Scientist: The target is a histidine phosphotransferase from Phyllobacterium, possibly just one domain of it: MEDKLNELRQRFLERCGTNLPLLRAGYSIGEGAAVDEQADFLRLIHSLAGSGGMFGFPAISNAAMELETVLQENGGQTNEDMVKTLLDGLIAAMNDALETRQDVGKS

The starting design is a 73-residue minibinder: PSLEELLDYLPPAYNDAKAVLRVLLSALRRTRALPDSAGREARIPDIIRKIIRSIRIIIEFEIKRRRRRRRRQ

The predicted pose of the binder on its target:
């Protein structure tokens, strides 16, 4: 049981590492980005919000939820500085989680 | 309806939660199959608590998501 749960947690962290470049590139939300690219970005944010708390990373879930809320309100167009700040906070939470990847912690 | 049947209806954003619950439900099923002489009955409450926590996380996320969708303007 614990080995399988830890495997799922590690796969989540691997996805965090893979998706960080995508999140960093997303600072320019609304600058003529294609609709499909914005949908993929929002889908990623939504997935992080749903998964972080499950694996013991509530900071990721909280940051992703807050960012998702602002993006869904007015498409983020009226609060670009807030979107950038919240996105930076999410990225920092994901980096912190990746730094614990080799932790011998328990579930 | 069983919990496993309800998991099939969750959207892809919950794929990690579905995977965690499947692991926990499988572990619960195995542990319940062990005889009491194996000293395993103390572990069932821990597994159930993890299942309930996982379900609570899903419900809490869905409630927050619905509140945010209610008004966007």
């Amino acid at each position: 049981m614990e080995d399988k749960l830890n495997e799922l947690r590690q796969r989540f962290l691997e996805r965090c590492g893979t998706n960080l470049p995508l999140l960093r590139a997303g600072y320019s939300i609304g600058e003529g980005a294609a609709v499909d690219e914005q949908a993929d970005f929002l889908r990623l944010i939504h997935s992080l919000a749903g998964s972080g708390g499950m694996f013991g990373f509530p900071a990721i879930s909280n940051a992703a939820m807050e960012l998702e809320t602002v993006l869904q309100e007015n498409g983020g167009q009226t609060n670009e500085d807030m979107v950038k700040t919240l996105l930076d906070g999410l990225i920092a939470a994901m980096n912190d989680a990746l730094e614990t990847r080799q932790d011998v912690g328990k579930s | 309806p069983s919990l496993e049947e309800l998991l099939d209806y969750l959207p892809p954003a919950y794929n990690d939660a579905k995977a965690v619950l499947r692991v926990l439900l499988s572990a619960l099923r195995r542990t319940r199959a062990l005889p009491d002489s194996a000293g395993r009955e103390a572990r069932i409450p821990d597994i159930i608590r993890k299942i309930i926590r996982s379900i609570r996380i899903i419900i809490e996320f869905e409630i927050k998501r619905r509140r945010r969708r209610r008004r966007r303007q």

How does it sit on the target?

Colleague: Mainly through its second and third helices. Binder A19, V20, V23, L24 and A27 cover a largely hydrophobic patch formed by target M1, L5, L8, M54 and F55. Binder F61 lies against target A49, G50 and M65, while binder D16 forms a salt bridge with target R15 and a hydrogen bond with target S51. All structures and binding outcomes here are computed estimates, and none has been measured.

Scientist: Before I put V20L with R71H on the order sheet, does the pair hurt binding?

Colleague: Yes, predicted binding suffers badly, with no reliable bound arrangement. Binder V20 fits against target M54 and F55, whereas R71 has no lasting contact. A longer leucine may crowd that patch, though the mutant doesn't separate the substitutions. The starting design remains our baseline.

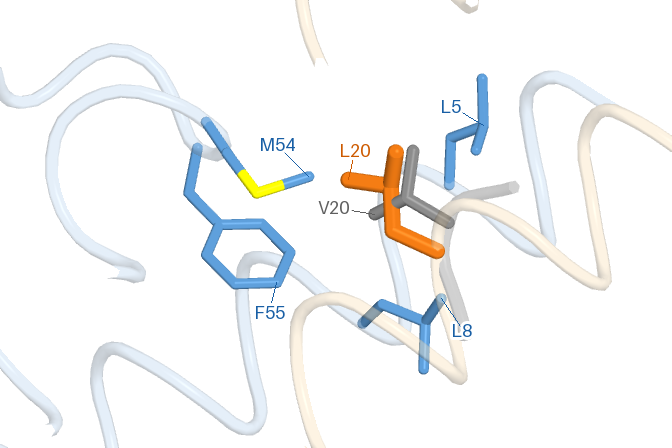
V20L near target L5, L8, M54 and F55, with the old side chain gray, the new one orange and target residues blue. The close-ups each come from a single predicted structure, whose polar contacts are dashed; some don't hold up in repeat predictions, and the text doesn't count them.

Scientist: Does binding survive A13V, K50R and S54A intact?

Colleague: Yes, and it is predicted to improve, so all three enter the baseline. The partners stay the same: loop position 13 touches target H46, position 50 meets target M1 and pairs with E2, and position 54 rests on target M54. Valine and alanine may offer better nonpolar contact, but this mutant can't assign the credit.

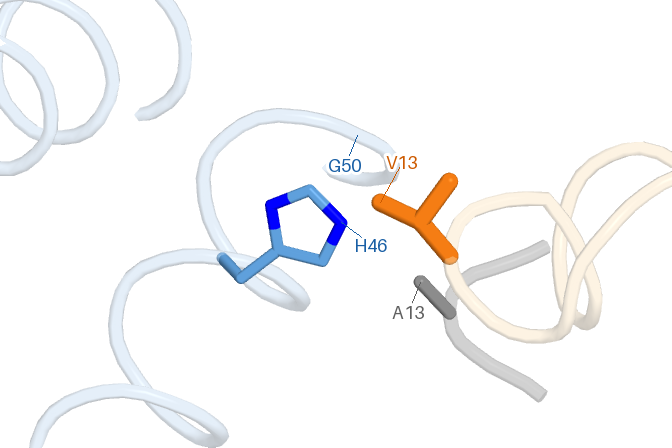
A13V beside target H46 and G50.

Scientist: Does the mutant with R68K and R69P bind more tightly than the baseline?

Colleague: No, predicted binding is essentially unchanged, and the baseline stays. Binder R68 lies along target M65 and T69, while the lysine hydrogen-bonds to target Q72 instead. Position 69 only grazes the target either way, which may explain why a helix-disrupting proline is tolerated.

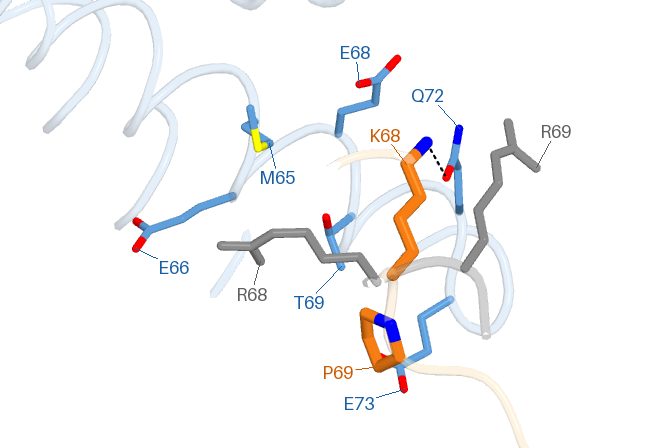
R68K and R69P with target M65, E66, E68, T69, Q72 and E73.

Scientist: Which way does binding move with I47A?

Colleague: Sharply downward in the prediction, with no dependable docking, so I47 stays. This third-helix isoleucine contacts target M1. Alanine probably leaves a gap there, and might also loosen the binder's own core.

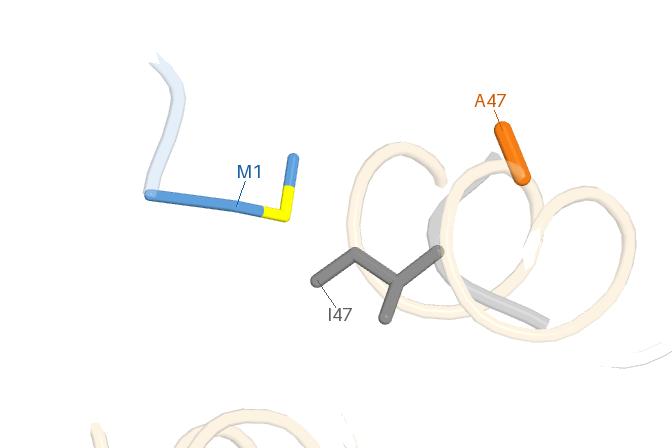
I47A, overlaid on the baseline pose, near target M1.

Scientist: Imagine the baseline with only R53K and R72P changed. How would its affinity compare?

Colleague: Predicted affinity is comparable, and neither is adopted. Position 53 has no persistent target contact with either side chain. Proline gives up binder R72's contact with target E73, which apparently contributes little.

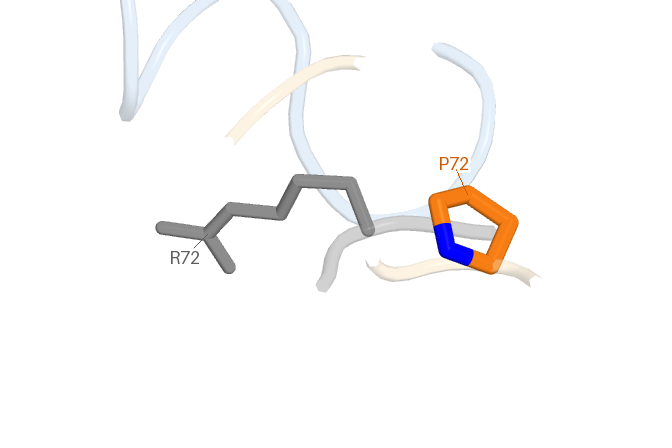
R72P, with the old binder overlaid on the new pose and no target residue close enough to draw.

Scientist: Would L6A, V13P and R30E together hurt binding?

Colleague: Yes, predicted binding suffers, so we keep the baseline. Position 6 is away from the target, proline still touches target H46, and glutamate loses R30's faint contact with target M1. Binder I57 also leaves target G53, while binder R72 gains target Q72. Proline might reshape the loop, but no single cause is established.

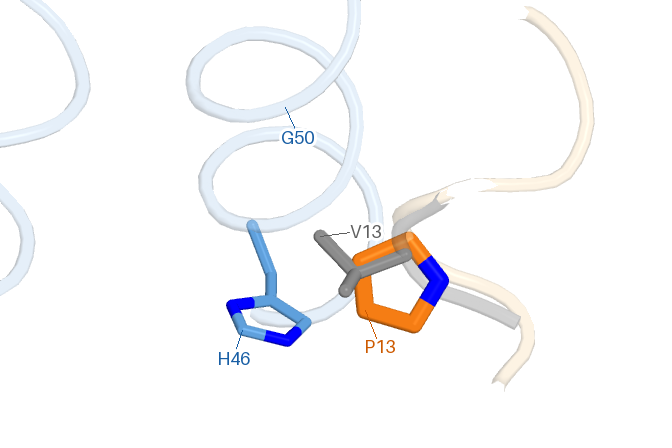
V13P beside target H46 and G50.

Scientist: Does binding come through V23Y, R30L and F61K intact?

Colleague: No, it is predicted to weaken greatly, and no convincing complex forms. Binder V23 nestles among target M1, K4 and L5, where tyrosine may be too large. Lysine replaces F61's ring with a charge facing nonpolar target A49, G50 and M65. Either seems likelier to matter than peripheral R30L. None is kept.

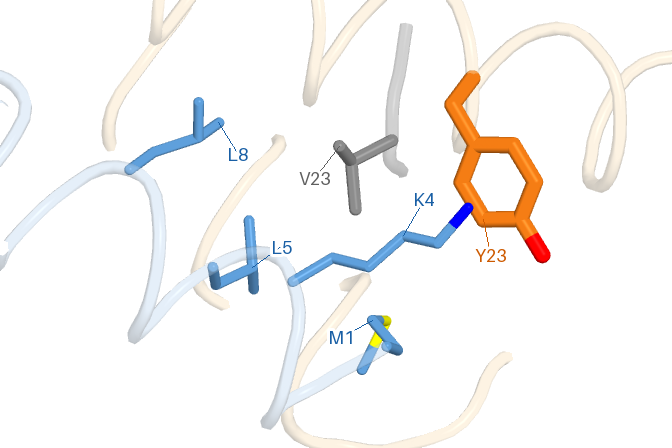
V23Y, overlaid on the baseline pose, among target M1, K4, L5 and L8.

Scientist: Does the R65E mutant bind more tightly than the baseline?

Colleague: Yes, it is predicted to, and it becomes the baseline. The contacts don't explain why. The third-helix arginine only brushes target H46, and the glutamate sits near target E68, a like charge. Perhaps removing a positive charge from this very basic helix helps.

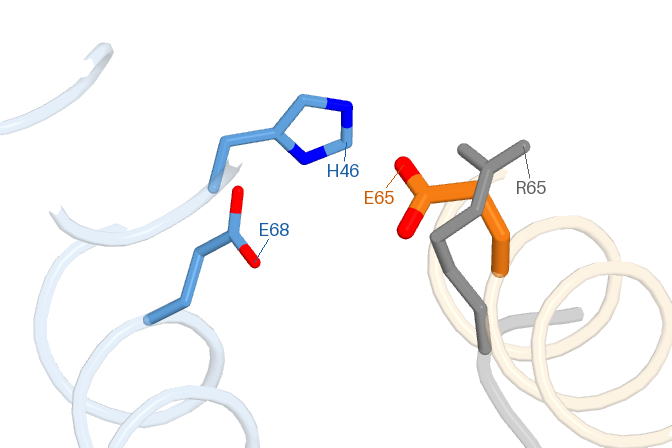
R65E with target H46 and E68.

Scientist: What direction does binding take with R50Q and E65Q?

Colleague: The prediction shows no real change, so the baseline holds. Binder Q50 loses the salt bridge to target E2, and Q65 skims target H46 and E68 without the charge repulsion. Binder R68 shifts its hydrogen bonding from target Q72 to T69 and the M65 backbone. Either these effects cancel or neither charge is essential.

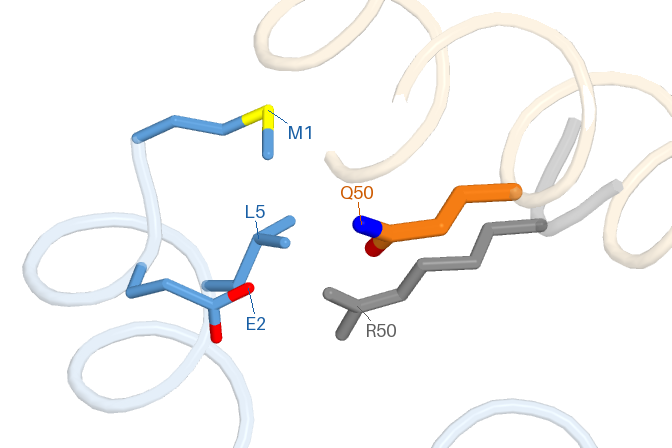
R50Q near target M1, E2 and L5.

Scientist: Suppose the only difference is L24R. How does affinity compare?

Colleague: Predicted affinity is far lower, with no trustworthy placement on the target. Binder L24, on the second helix, lies against target M1. A charged arginine probably suits that greasy contact poorly, so leucine stays.

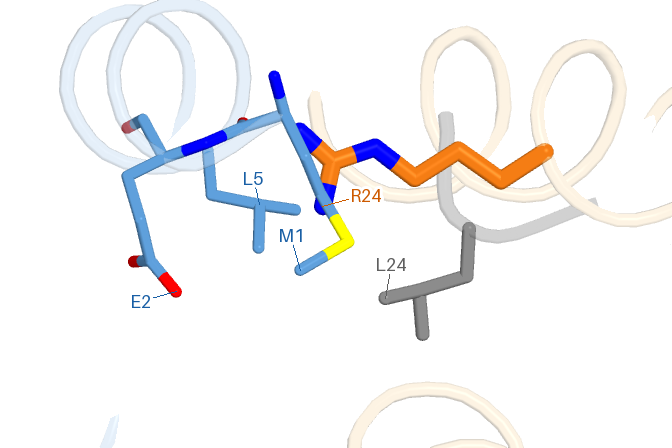
L24R, overlaid on the baseline pose, near target M1, E2 and L5.

Scientist: Before I order V20I with F61N, do they hurt binding?

Colleague: Yes, severely in the prediction, and both are dropped. Isoleucine keeps valine's contacts with target M54 and F55, and binder I58 gains contact with M54. But where F61 covers target H46, A49, G50 and M65, the small, polar asparagine hardly reaches the surface. Losing the ring is the likelier cause, though V20I isn't cleared.

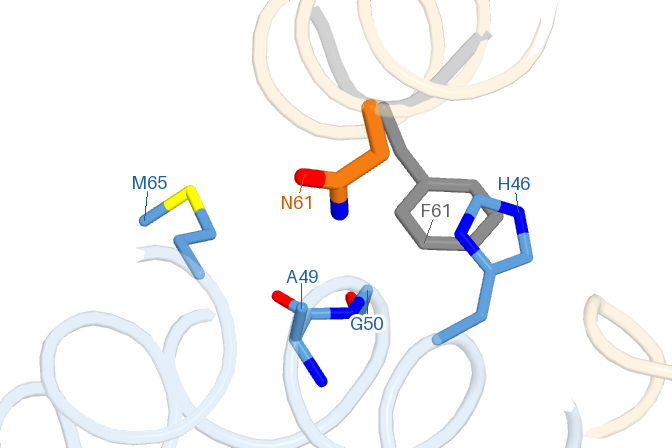
F61N near target H46, A49, G50 and M65, with the old binder overlaid on the new pose.

Scientist: Does binding survive R71K?

Colleague: Yes, it is predicted to stay about level, and the baseline is unchanged. In the current complex, binder R71 forms a salt bridge with target E73, which lysine merely grazes. Binder R30 also comes near the like charge of target K4. The bridge, at the helix's end, seems dispensable.

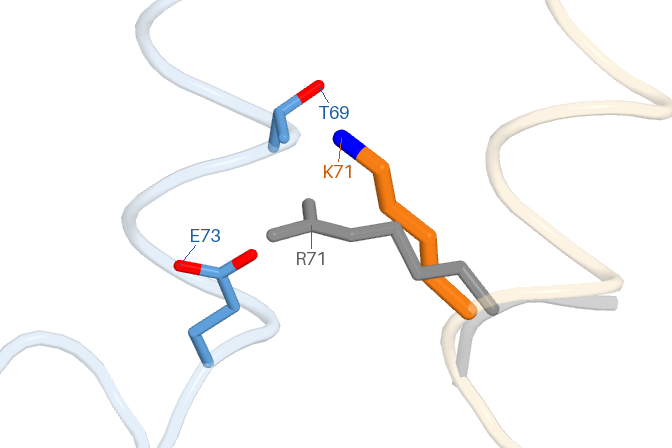
R71K with target T69 and E73.

Scientist: Does R71K combined with R72V bind more tightly than the baseline?

Colleague: Yes, binding is predicted to be tighter, and both are carried forward. Binder K71 now rests against target T69. Valine gives up R72's hydrogen bond to target Q72 but contacts both T69 and Q72. Since R71K alone is neutral, the gain points to valine, at least alongside that lysine, perhaps through a snugger fit.

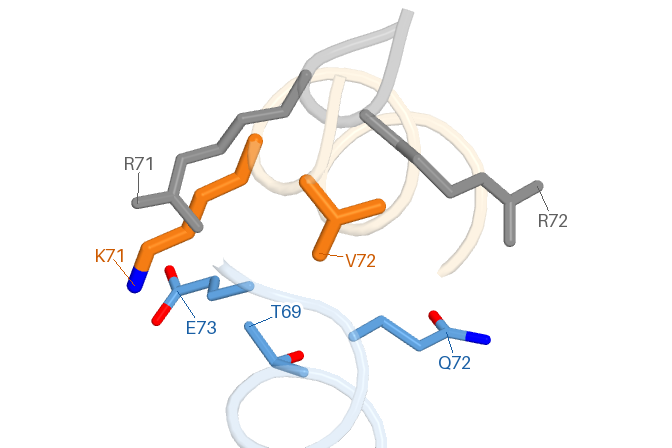
R72V and R71K with target T69, Q72 and E73.

Scientist: Which way does V13A shift binding?

Colleague: Steeply downward, by the prediction, so valine stays. Both side chains touch target H46, so the contacts alone don't explain the size of the drop. Valine's branches may cover the histidine better or steady the loop. This reversal suggests A13V contributes to the earlier three-substitution gain.

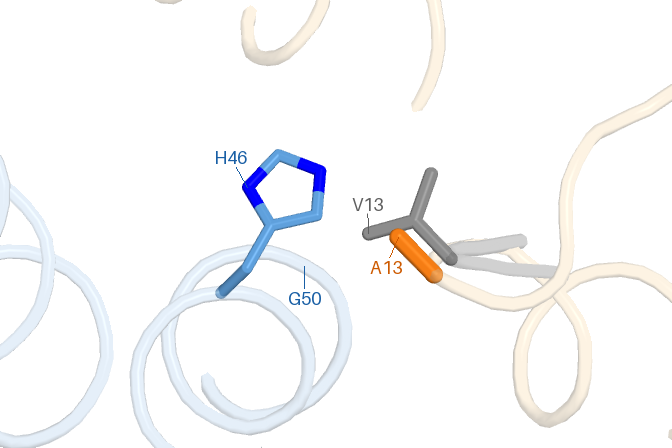
V13A beside target H46 and G50.

Scientist: Imagine only V72Y differs from the baseline. How would affinity compare?

Colleague: It is predicted to be lower, and we keep valine. Tyrosine retains target Q72 but trades T69 for E73. The large ring apparently can't settle where the compact side chain does.

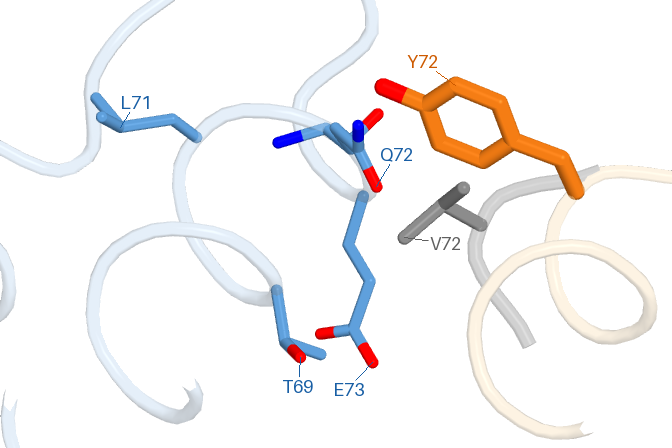
V72Y with target T69, L71, Q72 and E73.

Scientist: Would A17K, L24E and A27K hurt binding?

Colleague: Yes, predicted binding suffers heavily, with no credible docked structure, so none is retained. Binder A17 touches target M54, while L24 and A27 touch target M1. Each substitution puts a charge against a methionine, plausibly spoiling the second helix's nonpolar face, though their shares are unknown.

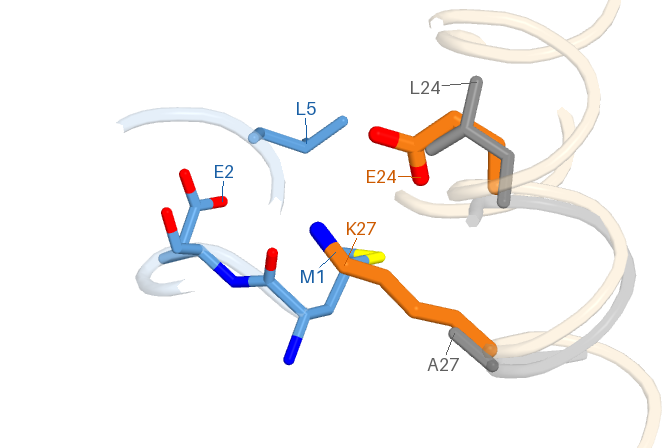
L24E and A27K, overlaid on the baseline pose, near target M1, E2 and L5.

Scientist: Does binding stay intact with E65K?

Colleague: No, it is predicted to weaken greatly, so glutamate remains. Lysine removes the repulsion with target E68 and leans on target H46, while binder V72 loses target Q72. Despite the nearby acid, a positive charge seems unwelcome here, consistent with the gain from R65E.

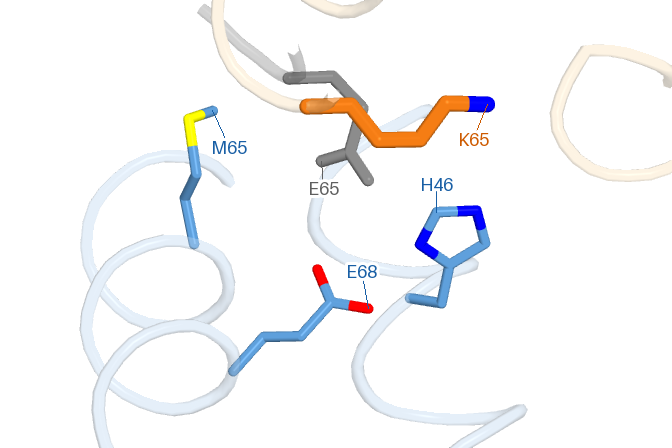
E65K with target H46, M65 and E68.

Scientist: Does the mutant carrying I58A and E65R bind more tightly?

Colleague: No, predicted binding is far weaker, and the baseline stands. Position 58 only skirts target M54 either way, and arginine brushes target H46. Binder A54 loses target M54, and binder R68 loses its hydrogen bond to target Q72. This fits the pattern for positive charge at 65, but I58A could contribute too.

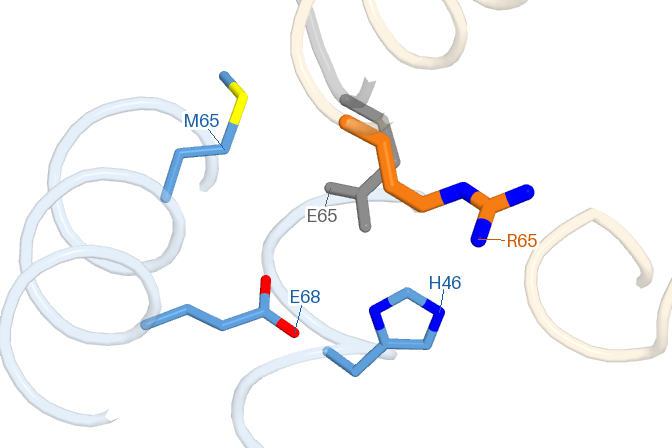
E65R with target H46, M65 and E68.

Scientist: What direction does binding take with V23S and V72A?

Colleague: Far downward in the prediction, with no well-defined complex, so both are set aside. Serine puts a small, polar group where binder V23 meets target M1, K4 and L5, and alanine trims the side chain facing target T69 and Q72. Both probably cost packing, in unknown proportions.

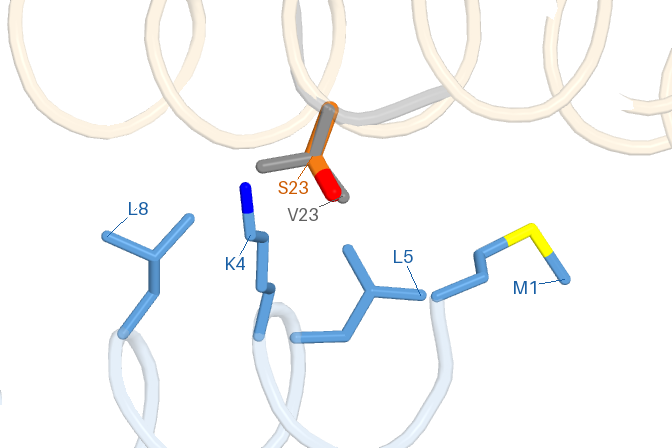
V23S, overlaid on the baseline pose, among target M1, K4, L5 and L8.

Scientist: Which design comes out best overall?

Colleague: The one carrying A13V, K50R, S54A, R65E, R71K and R72V. It is predicted to bind far better than the start, with a confidently modelled interface.

Its sequence is: PSLEELLDYLPPVYNDAKAVLRVLLSALRRTRALPDSAGREARIPDIIRRIIRAIRIIIEFEIKERRRRRKVQ

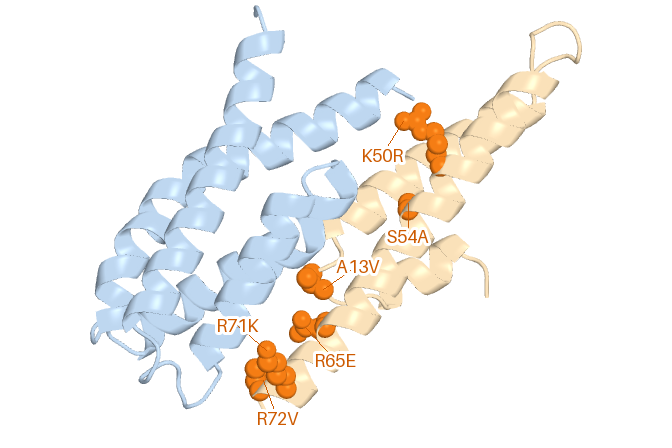
The whole final complex, with the target pale blue, the binder pale orange and side chains that differ from the start as orange spheres.

Scientist: So what does this target want from a binder?

Colleague: The predictions favor well-fitted nonpolar side chains. Single substitutions support binder L24 and I47 against target M1, V13 against target H46, and compact V72 against target T69 and Q72. Combined mutants suggest keeping V20 on target M54 and F55, V23 near target L5, and aromatic F61 over target A49, G50 and M65. Binder D16 keeps its bonds to target R15 and S51, but its importance is untested.

At binder position 65, the predictions favor glutamate and appear to tolerate glutamine, while the salt bridges from 50 and 71 look negotiable. They argue against lysine or arginine at 65, charges on the methionine-facing surface, a bulky ring at 72, and shrinking the hydrophobic side chains that carry the interface.